A binder for this site on a Bacillota NUDIX hydrolase faced a surface of mixed chemistry, where aromatic and aliphatic side chains lay among charged groups and exposed backbone. Covering the nonpolar parts risked stripping water from polar neighbours without supplying new partners. All structures and binding effects described here were computed, not measured.

The target sequence was: MDLTFQTSEGKFNYRVGAIIINKGNILVVKNHESTYFYSVGGRVHFNETCEEAVKREVKEELGIDMEIDRAVFFHEQFFNEKDSKEHFHEISIYYLMKVTPKIKDIICSSLTENGIEEELIWLPIDSLENHVVFPRFFATELSNLPTSMKNIVDIQNR

The starting design, a 66-residue helical minibinder, was: MTLIERLKKEVKKLVIEHNKLYLEIIDNDDDKELKKKQLKVYNKMFAVRREYDEARAKEKERRNKQ

A model of the two together, with the target as the first chain:
Amino acid sequence: MDLTFQTSEGKFNYRVGAIIINKGNILVVKNHESTYFYSVGGRVHFNETCEEAVKREVKEELGIDMEIDRAVFFHEQFFNEKDSKEHFHEISIYYLMKVTPKIKDIICSSLTENGIEEELIWLPIDSLENHVVFPRFFATELSNLPTSMKNIVDIQNR
Amino acid sequence: MTLIERLKKEVKKLVIEHNKLYLEIIDNDDDKELKKKQLKVYNKMFAVRREYDEARAKEKERRNKQ
Repeated sequence: MDLTFQTSEGKFNYRVGAIIINKGNILVVKNHESTYFYSVGGRVHFNETCEEAVKREVKEELGIDMEIDRAVFFHEQFFNEKDSKEHFHEISIYYLMKVTPKIKDIICSSLTENGIEEELIWLPIDSLENHVVFPRFFATELSNLPTSMKNIVDIQNR
Repeated sequence: MTLIERLKKEVKKLVIEHNKLYLEIIDNDDDKELKKKQLKVYNKMFAVRREYDEARAKEKERRNKQ
């Protein structure tokens, strides 16, 4: 069960993201129903730690096991979903993953349970500002990763 | 085959080639011809992706008018 719930004031999401960087490139996801790229990751499950969640999401999306280097971003986001007008309060924790030669074994195309095709794509970090990539802070923060967890707050609507 | 279906197939092909060339460059980072090829594939991948996204947006707009 995902850690997401509806309230009278809006919807809460608790998510994790994996930052997988090799030689100046980051691995991101694109599905065929969106115009944007987004991080590897997903919602945390009930009774799951965030470290367990990010490892599970990496295994599910990439088909390989990866270890965590460290937590690097704590992200708070307040926004309205454009089509539904639903208000979101979202907390996400981003982990830098340890890269090994196993990245050559990544399965770059997959189907979700709902039949939506997703593709994994290596993008140069210095080109991210030329694309729509979520979270938006990837375009500015990945060139100089923090040594300890950095708090990032995005307030688009509250 | 529709335009959207053709563009989707071309995007998928280009993504596969782009990722393959990226991994080859990791092992051959002094190969300038490989890097030149990778840049061409990268640029075409995004050009076709843009075309695909535009085609999908036009189809969505068409359905909303009906």

Each round mutated the incumbent, the best binder so far, and was judged against it.

## Round 1: positions 15 and 56

Val15 to Leu was paired with Arg56 to Lys. The valine had packed on the target's Glu119 and Ile121, while the arginine had touched its Glu33 and hydrogen-bonded to its His32 backbone. Predicted affinity fell, and the starting design stayed. No reliable binding arrangement emerged, and neither mutation could be blamed individually.

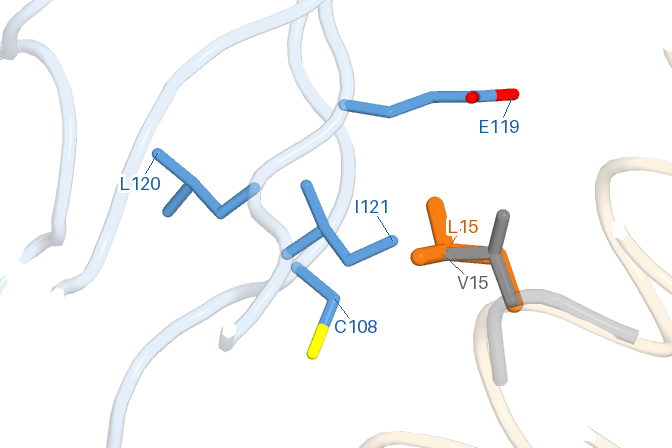
Val15 to Leu near target Glu119 and Ile121, with the old side chain gray, the new one orange and target residues blue. Dashes in these pictures mark polar contacts in a single prediction; a bond that most other predictions lack is treated as absent in the text.

## Round 2: position 19

Asn19, which packed on target Cys108 and Trp122 and hydrogen-bonded to the Leu120 and Trp122 backbone, was changed to Leu. Predicted affinity fell sharply. The variant could not be placed with confidence; perhaps a wholly nonpolar side chain was ill suited to the exposed backbone there.

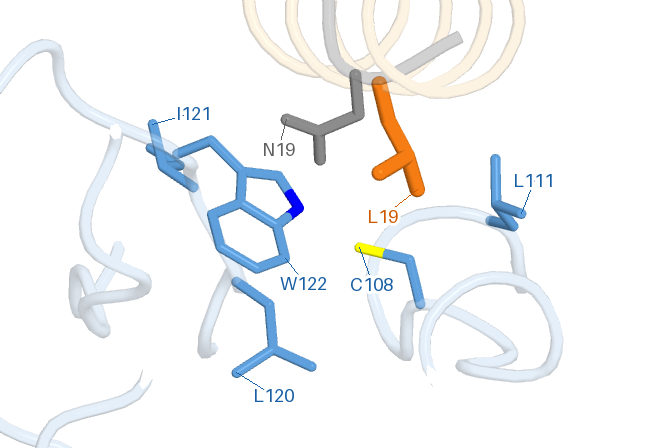
Asn19 to Leu beside target Cys108, Leu120 and Trp122.

## Round 3: position 19

The same asparagine, with its bonds to the target backbone, was next mutated to His. This variant was predicted to bind more tightly and became the incumbent. His19 gave up those bonds and packed on target Ile106 and Cys108, while binder Tyr42 gained contact with target Leu123. The imidazole may have offered a useful packing face while remaining polar.

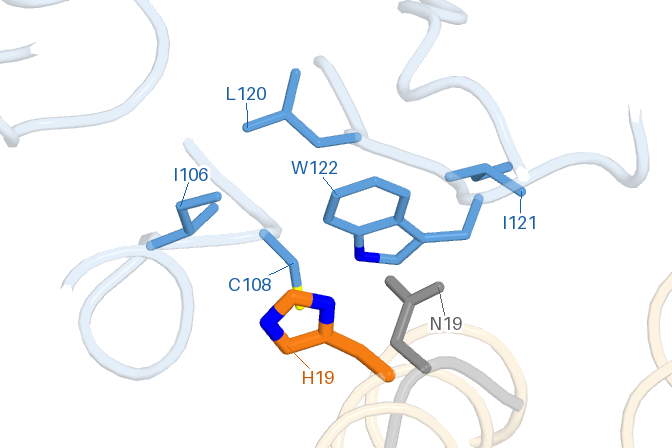
Asn19 to His among target Ile106, Cys108 and Trp122.

## Round 4: position 42

Tyr42 to His altered a second-helix residue that lay against target Leu123 and Pro124 and hydrogen-bonded to His131. A large fall in predicted affinity followed. The histidine only grazed Leu123 and His131, suggesting that the smaller ring lacked the necessary reach.

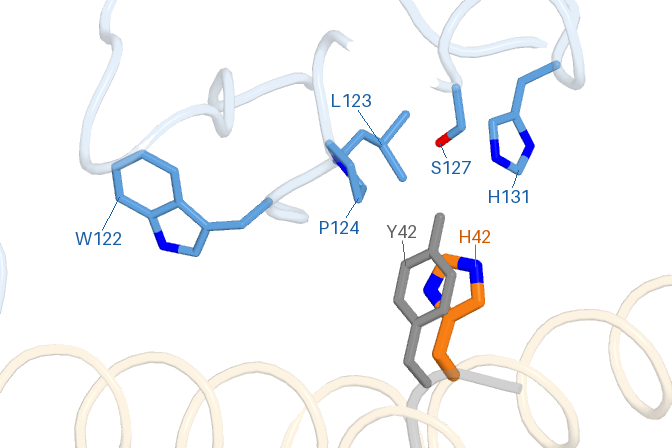
Tyr42 to His near target Leu123, Pro124 and His131.

## Round 5: position 53

Asp53, resting on target Thr35, was mutated to Gly. The variant was predicted to bind more weakly. Glycine made no lasting contact, although binder Tyr52 now packed on target His32. Lost packing and glycine's poor helix propensity could both have contributed.

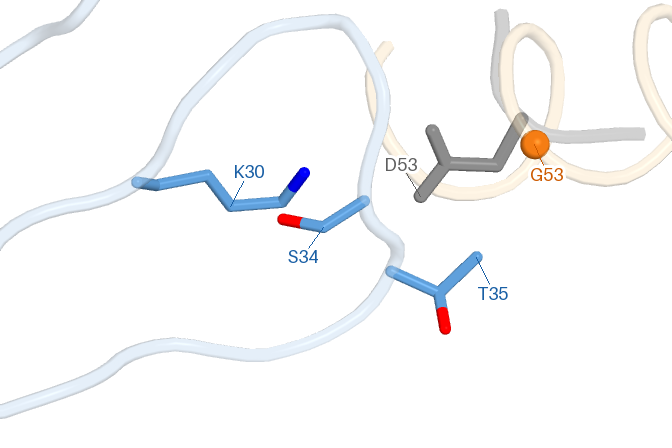
Asp53 to Gly near target Lys30 and Thr35.

## Round 6: position 22

Tyr22 to Ser replaced a ring that packed on the target's Asn25 and Trp122 and hydrogen-bonded to both the side chain and backbone of its Asn22. Predicted affinity fell steeply. Serine kept only the Trp122 contact, probably because its hydroxyl sat too close to the helix to reach Asn22.

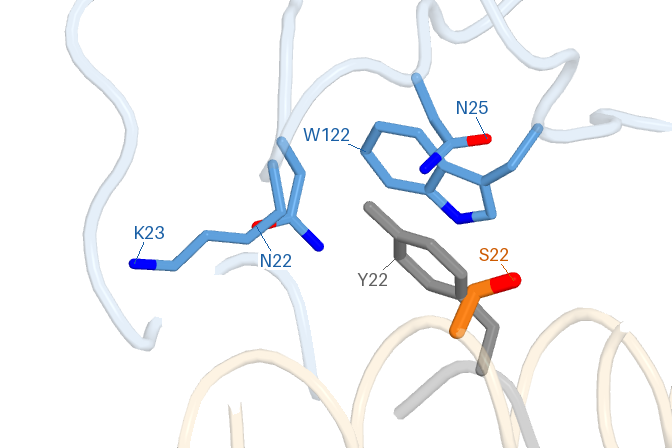
Tyr22 to Ser beside target Asn22, Asn25 and Trp122.

## Round 7: positions 46 and 52

Phe46 to Leu was combined with Tyr52 to Phe. Phe46 had packed on target Phe37, Leu123 and His131, whereas Tyr52 had scarcely reached target His32. Predicted affinity rose substantially, and both mutations were carried forward.

Leu46 retained only His131, and Phe52 settled on His32. Binder Met45 gained contact with target Ile121, and binder Arg49 bonded to the target backbone at Asn31 and Ser34. The trimmed side chains may have let the second helix seat better, but their contributions could not be separated.

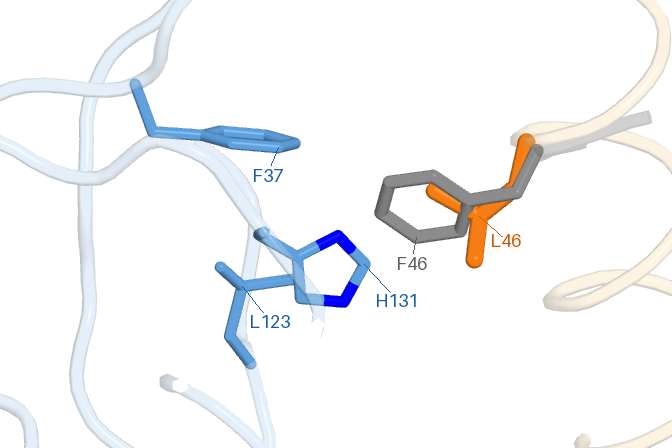
Phe46 to Leu near target Phe37, Leu123 and His131.

## Round 8: position 23

Leu23, which lay against target Lys104, was enlarged to Phe. Much weaker binding was predicted. The ring reached target Ile103 and Trp122 as well, but the second helix lost contacts with target Pro124, His131 and Lys30. The added bulk may have tilted the binder.

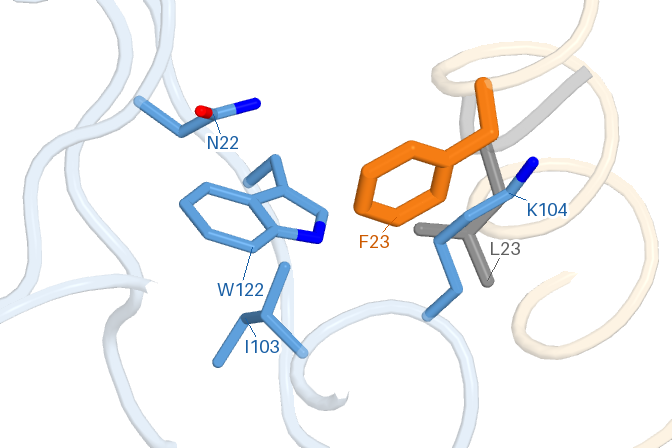
Leu23 to Phe among target Ile103, Lys104 and Trp122.

## Round 9: position 15

Val15 to Trp put an indole where valine had packed on target Glu119 and Ile121. Predicted affinity fell heavily. No dependable complex was obtained, plausibly because the ring could not fit between the helix and the target strand.

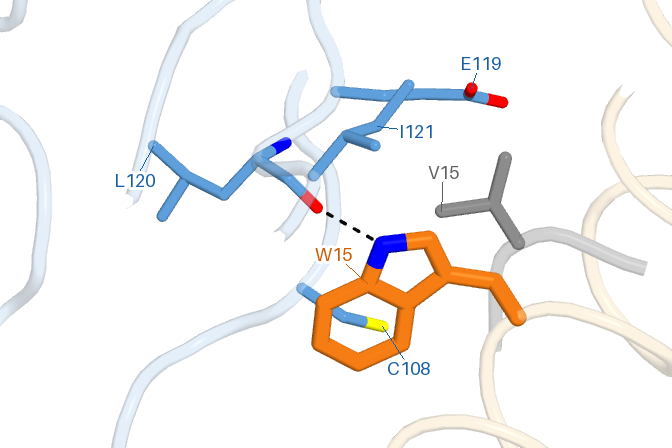
Val15 to Trp facing target Cys108, Glu119 and Ile121.

## Round 10: position 56

Arg56, in contact with target Glu33 and bonded to the His32 backbone, was mutated to Tyr. The result was predicted to bind more weakly. Tyrosine kept the packing but not the hydrogen bond, and binder Arg49 lost its bonds to the target backbone too. This loop seemed better served by a flexible guanidinium-bearing side chain.

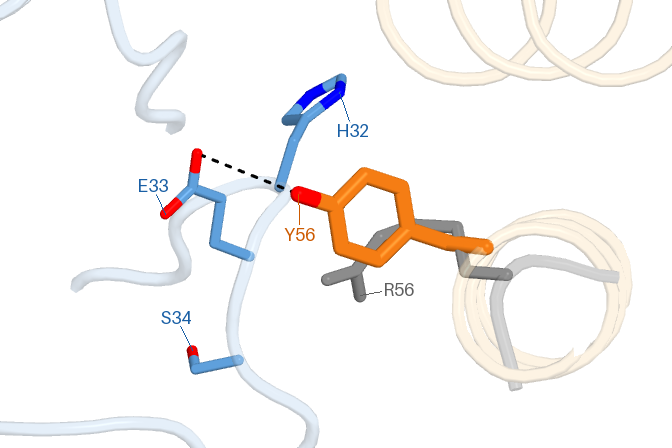
Arg56 to Tyr beside target His32 and Glu33.

## Round 11: position 27

Asp27 to Tyr replaced the salt-bridge partner of target Lys104. Predicted affinity fell markedly. The tyrosine packed on target Pro101 and bonded to its backbone, and binder Asp30 paired with target Lys23, but these gains apparently did not repay the lost charge pair.

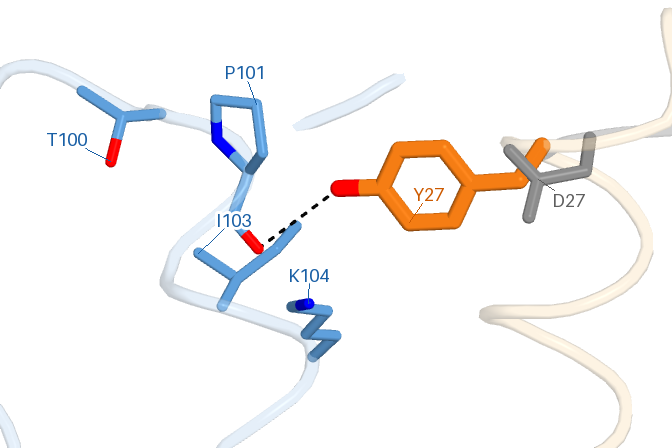
Asp27 to Tyr near target Pro101 and Lys104.

## Round 12: position 23

Leu23, the binder's packing partner for target Lys104, was shortened to Ala. This design was predicted to bind far more weakly. Alanine still touched Lys104, and binder His19 and Ile26 gained contacts with that lysine, so the contacts alone explained little. Together with round 8, the result suggested a need for intermediate size.

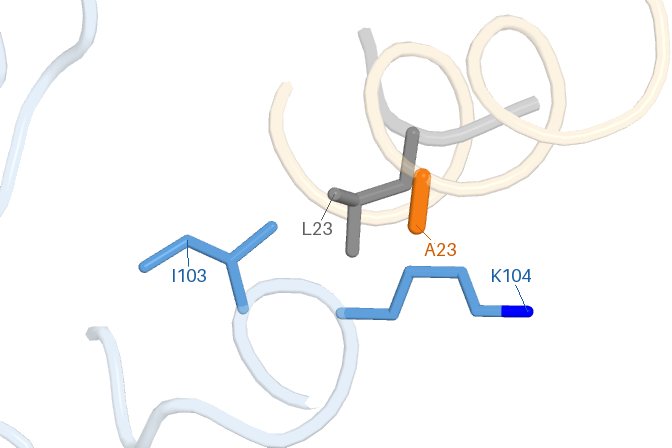
Leu23 to Ala beside target Ile103 and Lys104.

## Round 13: position 19

His19 to Asn restored the starting residue in place of the ring on target Ile106 and Cys108. There was a large fall in predicted affinity. Asparagine recovered its bonds to the target's Leu120 and Trp122 backbone, but binder Tyr42 lost target Leu123 and binder Arg49 lost its backbone bonds. Histidine may have suited the placement of both helices better.

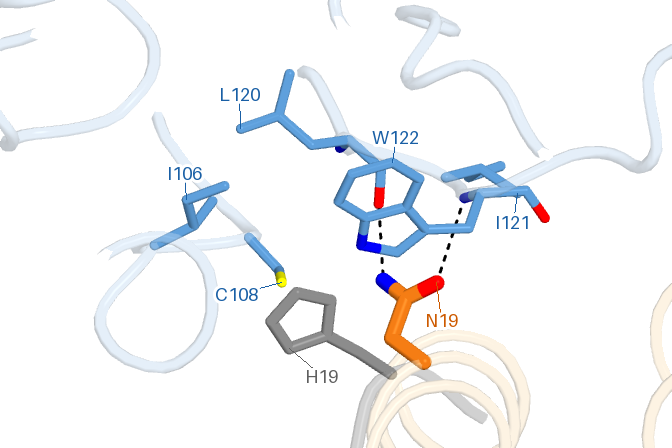
His19 to Asn near target Ile106, Cys108, Leu120 and Trp122.

## Round 14: position 49

Arg49 was mutated to Ile. It had bonded to the target's Asn31 and Ser34 backbone while pressing against the similarly charged Lys30. Predicted affinity rose, making this the new incumbent. Isoleucine only brushed target Lys30 and Ile121, but binder Lys12 gained contacts with target His32 and Glu117, and binder Val15 with target Cys108. Relief of repulsion probably outweighed the lost hydrogen bonds.

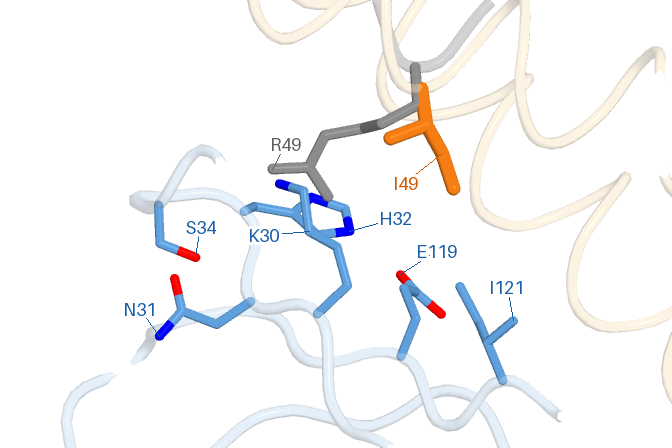
Arg49 to Ile between target Lys30 and Ile121.

## Round 15: position 9

Lys9 to Ile changed a first-helix residue with no persistent target contact. Predicted affinity was essentially unchanged, and the lysine stayed. Isoleucine also made no steady contact, as expected outside the interface.

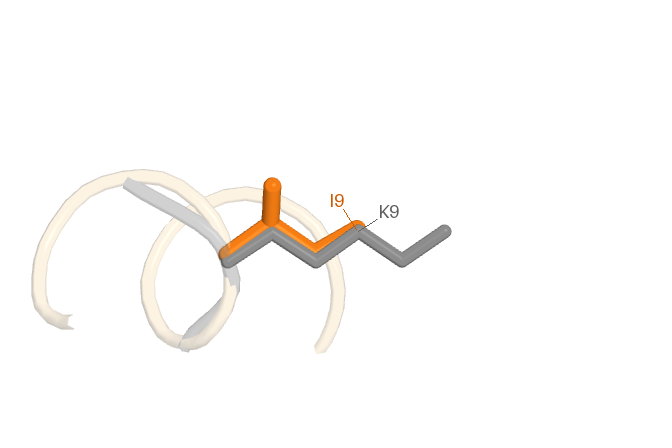
Lys9 to Ile, with no target residue close enough to be drawn.

## Round 16: position 52

Phe52, packed on target His32, was exchanged for Met. The variant was predicted to bind about as tightly, and the incumbent was retained. Methionine also covered His32, so an aromatic ring appeared unnecessary. Binder Val11 gained contact with that histidine, while binder Lys12 lost it and its salt bridge to target Glu117.

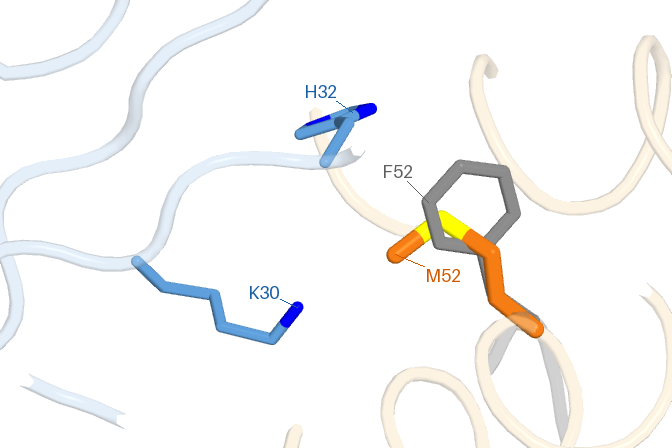
Phe52 to Met near target Lys30 and His32.

## Round 17: positions 53 and 56

Asp53 to Leu accompanied Arg56 to Glu. The aspartate had paired with target Lys30 and touched Thr35; the arginine had packed on target Glu33 and bonded to the His32 and Glu33 backbone. Predicted affinity fell sharply, and no trustworthy arrangement was found. Removing a salt bridge and placing an acid near Glu33 were both plausible causes, though neither was tested alone.

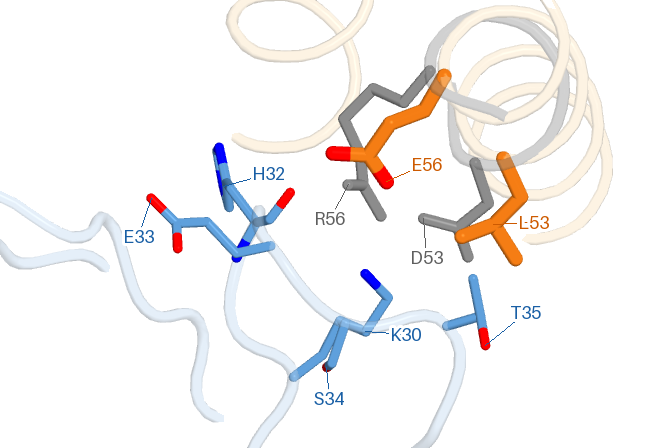
Asp53 to Leu and Arg56 to Glu, laid onto the earlier design's pose near target Lys30, His32, Glu33 and Thr35.

## The resulting interface

The best design came from round 14 and carried Asn19 to His, Phe46 to Leu, Arg49 to Ile and Tyr52 to Phe. It had a confidently modelled interface and was predicted to bind far more tightly than the start.

Its sequence was: MTLIERLKKEVKKLVIEHHKLYLEIIDNDDDKELKKKQLKVYNKMLAVIREFDEARAKEKERRNKQ

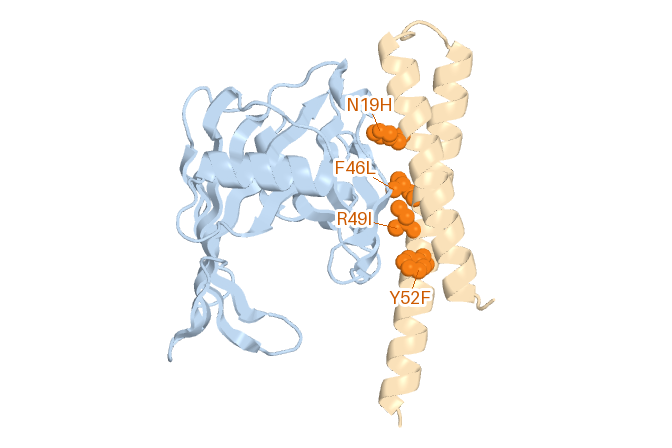
The final complex, with the target pale blue, the binder pale orange and side chains differing from the start as orange spheres.

On the first helix, the predictions favored compact valine at position 15 against target Ile121, and histidine at 19, which packed on target Ile106 and Cys108 and finally hydrogen-bonded to Trp122. They favored tyrosine at 22 to reach target Asn22, with mid-sized leucine at 23 and an acid at 27 for target Lys104. Binder Lys8 and Lys12 paired with target Glu117 but were never varied.

On the second helix, the predictions favored tyrosine at 42 over target Leu123 and Pro124, leucine at 46 (tested only alongside Phe52), and phenylalanine or methionine at 52 on target His32. Target Lys30 was best met by an uncharged residue at 49 and aspartate at 53, and the neighbouring loop by arginine at 56. The changes to avoid, by these predictions, were added bulk at 15 or 23, shortened side chains at 22, 23, 42 or 53, leucine at 19, loss of the acid at 27, and a positive charge beside target Lys30.